Mutating a nanobody against TolA

The target is TolA of Enterobacterales, a protein that helps maintain the bacterial cell envelope. Its site consists of a strand, the loop leading into it and nearby helices. The binder is a nanobody, with binding loops CDR1, CDR2 and CDR3. All structures and binding outcomes here are computed predictions, not measurements.

Target sequence: MMRVKTLYLLLVLSGTTFADELPVSAADAVPERQINNYVSAIMRAIQSQFYEASKYKGKECDLNLKIGRDGNVLDATVERGDKELCQRALNAVSYAKLPKPPSDEVWNRVKKVTLAFKP

Starting nanobody: QVQLQESGGGLVQAGGSLRLSCAASGTTSSISAMGWYRQAPGKQREWVAGIGLNGRPIYADFVKGRFTISRDNAKNTVFLQMNSLKPEDTAVYYCNRGWSPDEDPDGPWGKGTQVTVSS

Predicted starting complex, target first:
């Protein structure tokens, strides 16, 4: 998702060591920051399984994912896109090892996501 | 629409083995985690085992190493090898997609396959 990359950049900047003593009580583990960090992690895990992306330059594929509380992908369904790219994207998802969502709050926000593949 | 058909049940003596199959048809644009469930007369349906997209298995505690779940993605088929069967394993066995240890799967359920273990 393109909005995910924009949010990730903002979280990285706020997550630097000079972000001062963020409260340990998790008030500043704001669900949005944790959500963006988790989404970035699943995108990296899936992208690492996407070989030969340059072959599909200019193509698009949207996948709908259902993610379990333990990080397992429960379902991946093509929403739209180039048939060959989407088959590659499904394969990449099937090999990816996703991290566990850090909390129930993050999981409830990300358990159903649409991923856009635009190599 | 994915259709699921369970097979491989039957009557066996205690200590015997059965291999259940769950064939999926009707889709080439999705992949899904799969689970096996069972329901004995007068009891609630209970989860037995699950398998993720990458073949990682998880089992209910009562299985205690007696059952093995596996999948063949090329044939869209999931298997449950049941060894050391006990009379309390007598039930109708069902498979379903979108498996998660934290959520019951959405329907619909198939007819299931009857497993009967005699003492």
């Amino acid at each position: 998702m393109m909005r995910v990359k924009t949010l990730y950049l903002l979280l990285v900047l706020s997550g630097t060591t000079f972000a001062d003593e963020l409260p340990v009580s998790a008030a500043d583990a704001v669900p949005e920051r944790q959500i963006n960090n988790y989404v970035s992690a699943i995108m990296r895990a899936i992208q690492s399984q996407f070989y030969e992306a340059s072959k599909y330059k200019g193509k698009e594929c949207d996948l709908n994912l259902k993610i379990g509380r333990d990080g397992n992908v429960l379902d991946a369904t093509v929403e739209r896109g180039d048939k060959e790219l989407c088959q590659r994207a499904l394969n990449a998802v099937s090999y990816a090892k996703l991290p566990k969502p850090p909390s129930d709050e993050v999981w409830n926000r990300v358990k159903k996501v649409t991923l856009a593949f635009k190599p | 629409q994915v259709q699921l058909q369970e097979s491989g049940g039957g009557l066996v003596q205690a200590g015997g083995s059965l291999r259940l199959s769950c064939a999926a048809s009707g889709t080439t644009s999705s992949i899904s985690a799969m689970g096996w469930y069972r329901q004995a007369p007068g009891k609630q349906r209970e989860w037995v085992a699950g398998i993720g997209l990458n073949g990682r298995p998880i089992y209910a505690d009562f299985v205690k190493g007696r059952f093995t779940i596996s999948r063949d993605n090329a044939k869209n088929t999931v298997f449950l090898q049941m060894n050391s069967l006990k009379p309390e394993d007598t039930a109708v066995y069902y498979c379903n997609r979108g498996w998660s240890p934290d959520e019951d799967p959405d329907g619909p359920w198939g007819k299931g396959t009857q497993v009967t273990v005699s003492s």

Residues are numbered sequentially along each chain, not by an antibody scheme. At the start, CDR1 pairs backbone to backbone with TolA's strand at Leu74, Ala76 and Val78. In CDR2, Leu53 rests against TolA's Val73, Leu74 and Ser94. In CDR3, Arg97 and Glu103 form salt bridges with TolA's Asp75 and Lys111, respectively. Each step mutates the current lead, the best nanobody so far, and is judged against it.

1. Problem: Is Gly98Asn, in CDR3, predicted to be better, worse or a tie? Solution: Better. Glycine only brushes TolA's Lys66 and Leu74, and asparagine extends that light contact to Asp75, while the binder's Glu103 loses its salt bridge to Lys111. These contacts hardly explain the gain, though replacing a flexible glycine may steady the loop. The variant becomes the current lead.

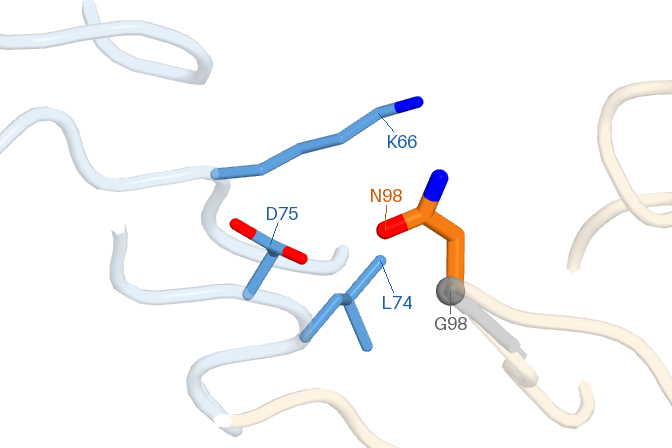
Gly98Asn beside TolA's Lys66, Leu74 and Asp75, with the old side chain in gray, the new one in orange and target residues in blue. Only one of the repeated predictions is pictured each time, with dashes for its possible hydrogen bonds; the discussion ignores those that don't recur across predictions.

2. Problem: Would Trp99Tyr, in CDR3, make a stronger or weaker candidate for binding? Solution: Neither; it is predicted to be about equivalent. Tryptophan grazes TolA's Leu74, whereas tyrosine packs against it and hydrogen-bonds to Asp70 and Asn72. Elsewhere the binder gains contacts, but its Ser32 loses a hydrogen bond to the Leu74 backbone, so the changes may cancel. The current lead stays.

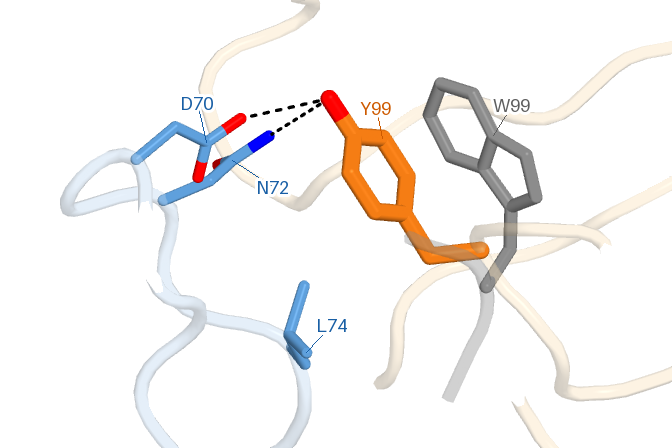
Trp99Tyr with TolA's Asp70, Asn72 and Leu74.

3. Problem: What does Glu103Pro, in CDR3, do to complex formation? Solution: It is predicted to be strongly disfavoured. Glutamate only skims TolA's Trp107, yet with proline no reliable pose emerges. So faint a contact cannot explain this; proline may restrict the loop in a way this particular design cannot accommodate. The mutation is set aside.

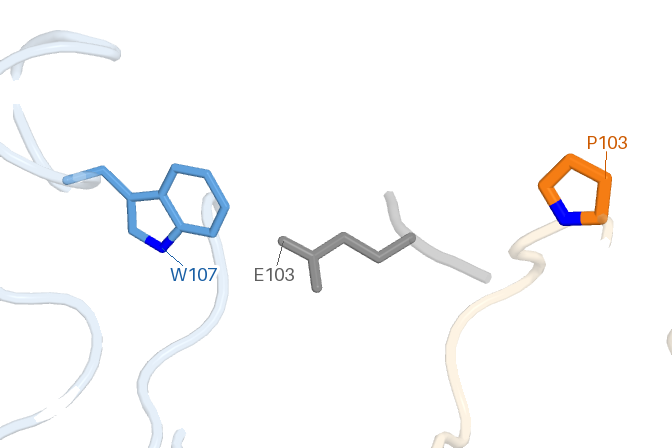
Glu103Pro near TolA's Trp107, with the variant laid onto the earlier design's pose.

4. Problem: Does Asn98Thr, in CDR3, weaken binding? Solution: Yes, in the prediction it does. Asparagine lightly touches TolA's Lys66, Leu74 and Asp75, while threonine makes no lasting contact. The nanobody shifts, bringing its Arg56 to TolA's Asp70 and Asn72 but losing the Ser32 bond to Leu74 and the Leu53 packing on Ser94. Asparagine may suit the loop's shape better, and it stays.

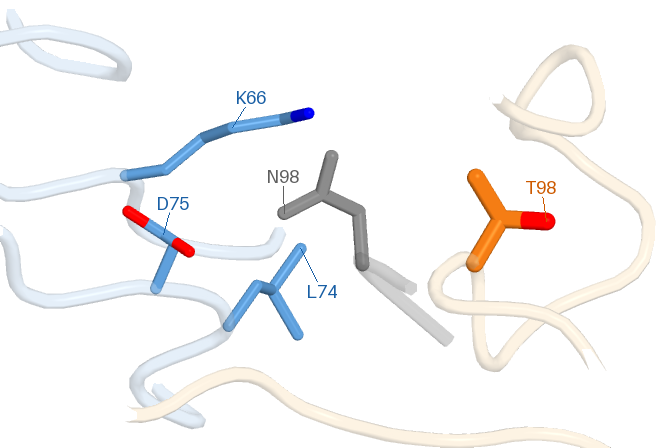
Asn98Thr with TolA's Lys66, Leu74 and Asp75.

5. Problem: Better, worse or a tie: which fits Ala33Lys, in CDR1? Solution: Far worse, by prediction. Alanine pairs its backbone with TolA's Leu74 and nestles against that residue; with lysine, no convincing complex is found. Where backbones meet so closely, a long, charged side chain probably lacks room. Alanine is kept.

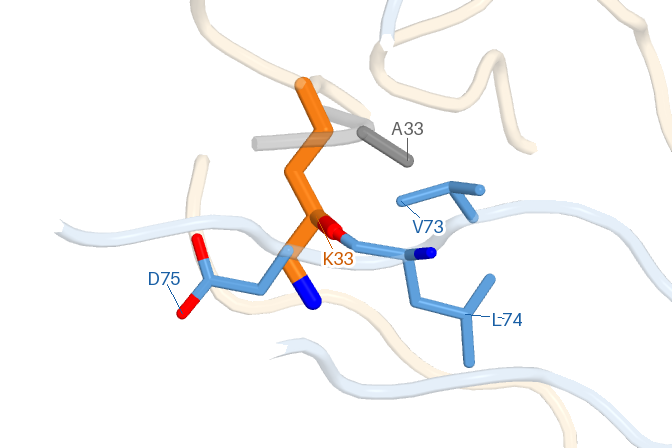
Ala33Lys with TolA's Val73, Leu74 and Asp75.

6. Problem: Would Leu53Asp, in CDR2, give a stronger or weaker binder? Solution: Much weaker, the prediction suggests. Leucine lies against TolA's Val73, Leu74 and Ser94, and the aspartate variant has no dependable pose. A short, charged side chain is costly to strip of water and likely a poor match for this largely nonpolar patch. Leucine stays.

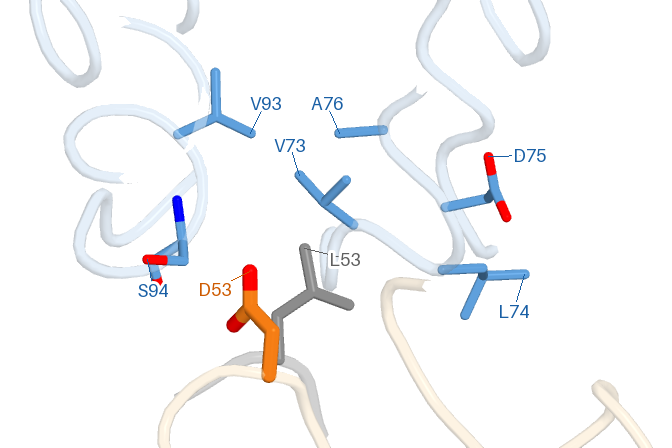
Leu53Asp, laid onto the earlier design's pose, with TolA's Val73, Leu74, Asp75, Ala76, Val93 and Ser94.

7. Problem: How does Ser32Tyr, in CDR1, affect complex formation? Solution: It is predicted to be heavily disfavoured. Serine hydrogen-bonds to TolA's Asp75 and to the backbone of Leu74, whereas the tyrosine variant cannot be placed with confidence. Tyrosine also has a hydroxyl, but carries it on a bulky ring that probably crowds the strand. Serine is retained.

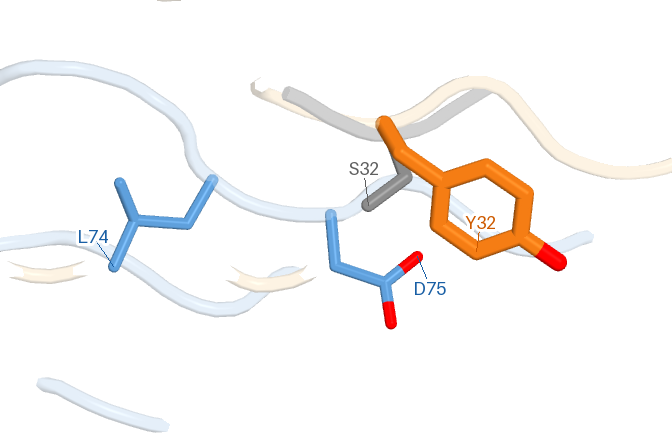
Ser32Tyr with TolA's Leu74 and Asp75.

8. Problem: Do Asn98Gly and Pro101Glu, both in CDR3, weaken binding? Solution: Yes, predicted binding falls. Asn98 loses its light touch on TolA's Lys66, Leu74 and Asp75, Pro101 its touch on Asp70, and neither replacement holds a contact. The pose moves, and the binder's Ser32 releases Leu74. The reversal at 98 agrees with step 1, but the share due to Pro101Glu is unknown. Neither is kept.

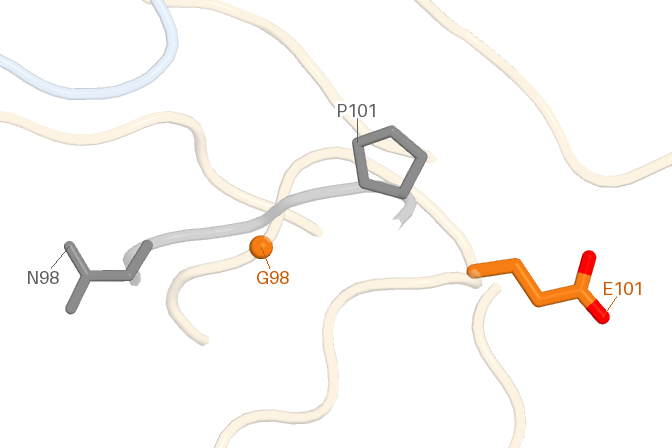
Asn98Gly and Pro101Glu, with the old binder laid onto the new pose and no target residue close enough to draw.

9. Problem: Is Glu103Tyr, in CDR3, expected to be better, worse or a tie? Solution: Far worse. An aromatic ring might in principle stack on TolA's Trp107, which glutamate only grazes, but the variant yields no trustworthy pose. As in step 3, the contacts leave the result unexplained. The current lead stands.

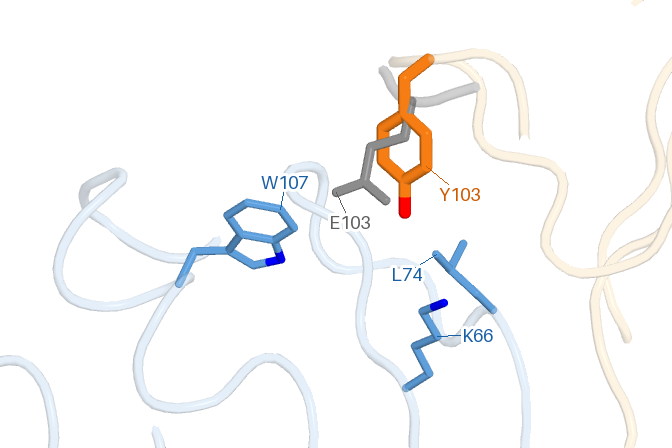
Glu103Tyr, laid onto the earlier design's pose, with TolA's Lys66, Leu74 and Trp107.

10. Problem: Would Ile31Thr with Ala33Arg, both in CDR1, make a stronger or weaker candidate? Solution: Much weaker, as modelled. The original residues pair with the backbone of TolA's Ala76 and Leu74, respectively, and the double mutant finds no secure placement. Arginine may crowd the strand, as suspected for lysine, but the two mutations cannot be separated here. Both are dropped.

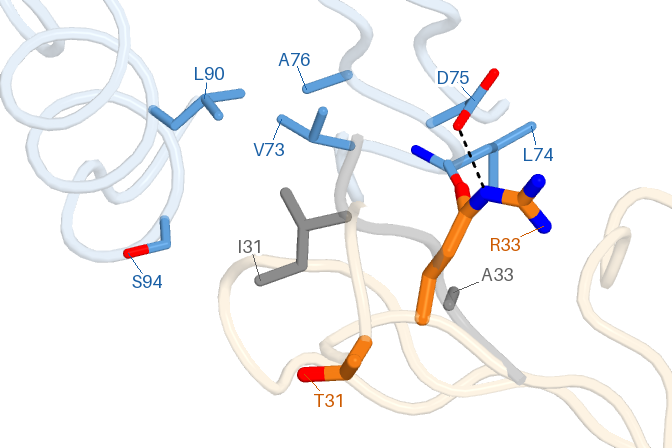
Ile31Thr and Ala33Arg with TolA's Val73, Leu74, Asp75, Ala76, Leu90 and Ser94.

11. Problem: What do Leu53Ser in CDR2 and Trp99Phe in CDR3 do to complex formation? Solution: It is predicted to be disfavoured. Serine trades leucine's packing on TolA's Val73, Leu74 and Ser94 for hydrogen bonds to the Val73 backbone, and the pose shifts. Phenylalanine, like tryptophan, merely brushes Leu74. Lost nonpolar packing is a plausible cause, though neither mutation is tested alone. The current lead is unchanged.

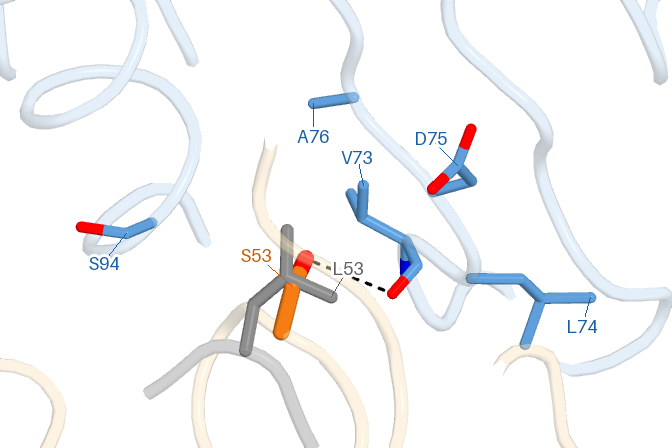
Leu53Ser with TolA's Val73, Leu74, Asp75, Ala76 and Ser94.

12. Problem: Does Ile31Leu, in CDR1, weaken binding? Solution: Yes, according to the prediction. The backbone bond to TolA's Ala76 survives, but the binder's Ser32 loses its bond to Leu74, and Leu53 comes away from Ser94. Isoleucine branches next to the backbone, which favours strand geometry and may help position its neighbours. It stays.

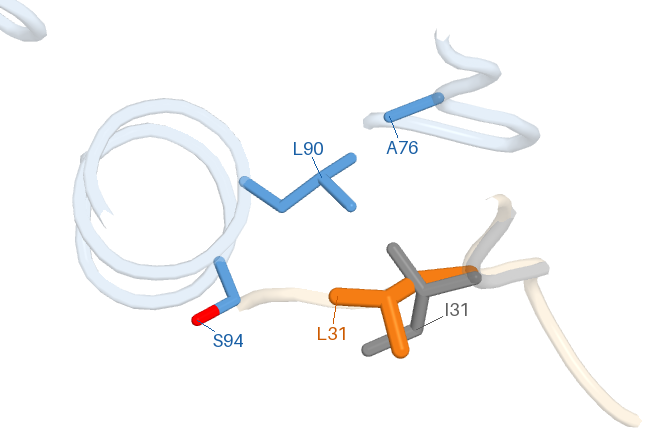
Ile31Leu with TolA's Ala76, Leu90 and Ser94.

13. Problem: How should Ser100Asp, in CDR3, be tagged: better, worse or tie? Solution: A predicted tie. Aspartate keeps serine's packing on TolA's Leu74 and forms a salt bridge with Lys66, as does the binder's Glu103. However, Arg97 loses its bridge to TolA's Asp75, and Ser32 its bond to Leu74. The new pairings seem only to offset the lost ones, and the current lead stays.

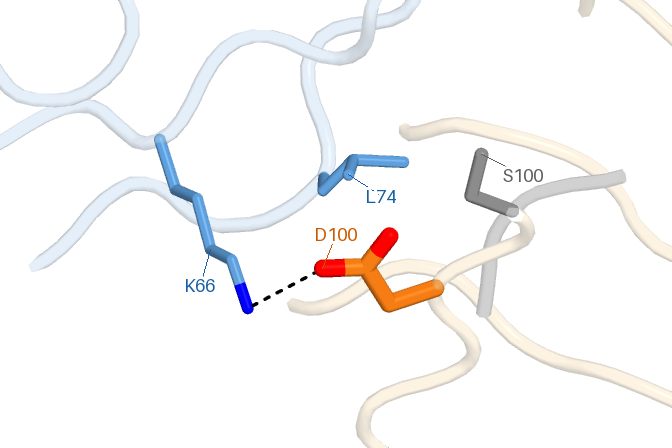
Ser100Asp with TolA's Lys66 and Leu74.

14. Problem: Would Gly52Glu, in CDR2, give a stronger or weaker candidate? Solution: Much stronger, by prediction. Neither residue makes lasting contact with TolA, so the contacts offer no explanation. One possibility is that replacing glycine helps set the loop that carries Leu53. The variant becomes the current lead.

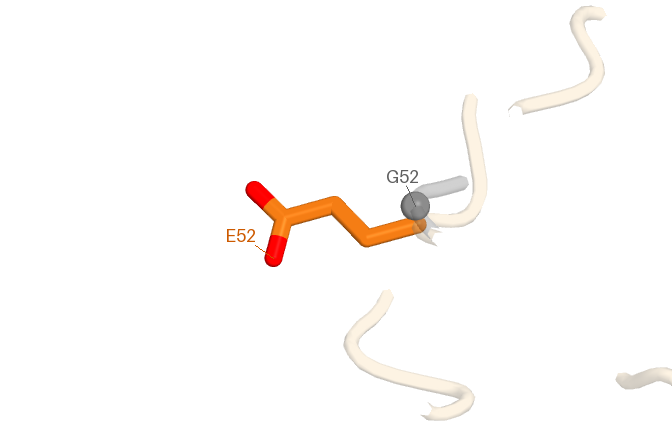
Gly52Glu, with no target residue close enough to draw.

15. Problem: How do Trp99Tyr and Glu103Pro, together in CDR3, affect complex formation? Solution: It is predicted to be favoured. Where tryptophan grazes TolA's Leu74, tyrosine packs against Asn72 and hydrogen-bonds to it. Proline gives up glutamate's packing on Trp107. The pose shifts, with the binder's Ser29 releasing Val78 while Ser30 bonds to the Ala76 and Val78 backbones and meets Leu90. Singly, before Glu52 is present, these mutations give a tie and a steep loss, so the gain may depend on their pairing, on Glu52, or on both. This variant is now the current lead.

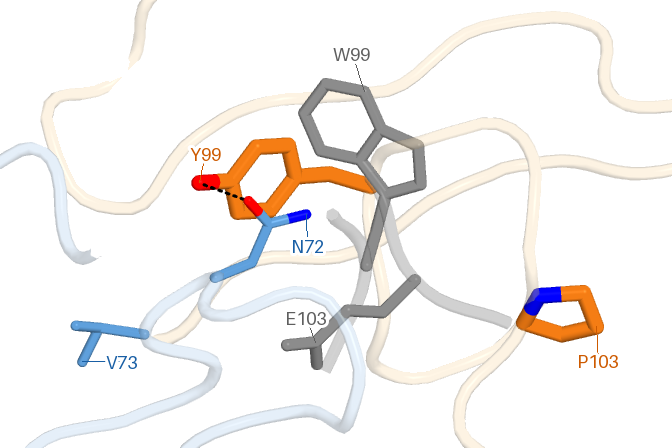
Trp99Tyr and Glu103Pro with TolA's Asn72 and Val73, the old binder laid onto the new pose.

16. Problem: Do Leu53Val and Asn54Gln, both in CDR2, weaken binding? Solution: Yes, sharply, in the prediction. Valine still touches TolA's Val73 and Ser94 but lacks leucine's reach to Asp75 and Val93. Asparagine bonds to the Ser94 backbone and packs on Ser94 and Tyr95; glutamine bonds to the Val73 and Ala96 backbones instead and leaves Tyr95. The pose shifts, undoing the binder's new Ser30 contacts. Either mutation could be responsible, and neither is kept.

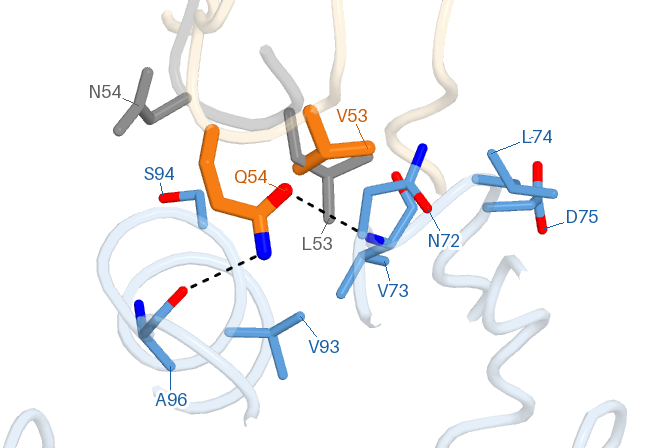
Leu53Val and Asn54Gln with TolA's Asn72, Val73, Leu74, Asp75, Val93, Ser94 and Ala96.

The best design overall comes from step 15 and carries Gly52Glu, Gly98Asn, Trp99Tyr and Glu103Pro. It is predicted to bind far better than the start, with a confidently modelled interface.

Final nanobody: QVQLQESGGGLVQAGGSLRLSCAASGTTSSISAMGWYRQAPGKQREWVAGIELNGRPIYADFVKGRFTISRDNAKNTVFLQMNSLKPEDTAVYYCNRNYSPDPDPDGPWGKGTQVTVSS

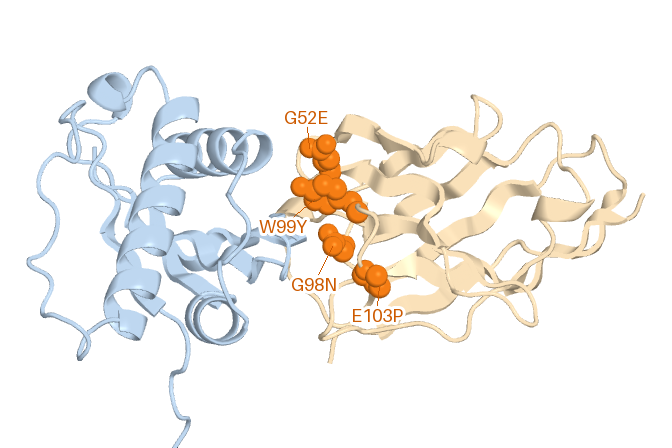
The whole final complex, with TolA in pale blue, the nanobody in pale orange and side chains that differ from the start as orange spheres.

What does TolA want from a binder? The predictions favour a CDR1 that lies close along its strand, with the backbones of Ser30, Ile31 and Ala33 bonding to TolA's Leu74, Ala76 and Val78. They prefer branched isoleucine at 31 and small side chains at 32 and 33. In CDR2, they favour nonpolar Leu53 against TolA's Val73 and Val93, alongside Asn54 at Ser94 and Tyr95, and glutamate over glycine at 52 despite its lack of contact.

In CDR3, the favoured design is largely polar. Asn98 and Ser100 hydrogen-bond to TolA's Asp70 and Asn72, and Tyr99 to Asn72. The binder's Arg97, Asp104 and Asp106 form salt bridges with TolA's Asp75, Lys66 and Lys111, respectively.

The predictions argue against bulk at 32, long positive side chains at 33, and shorter or charged replacements at 53, although some of that evidence comes from paired mutations. Position 103 depends on context, with proline favoured only alongside Glu52 and Tyr99. An added hydrogen bond or salt bridge is no guarantee of a predicted gain, especially when existing contacts with the strand are lost.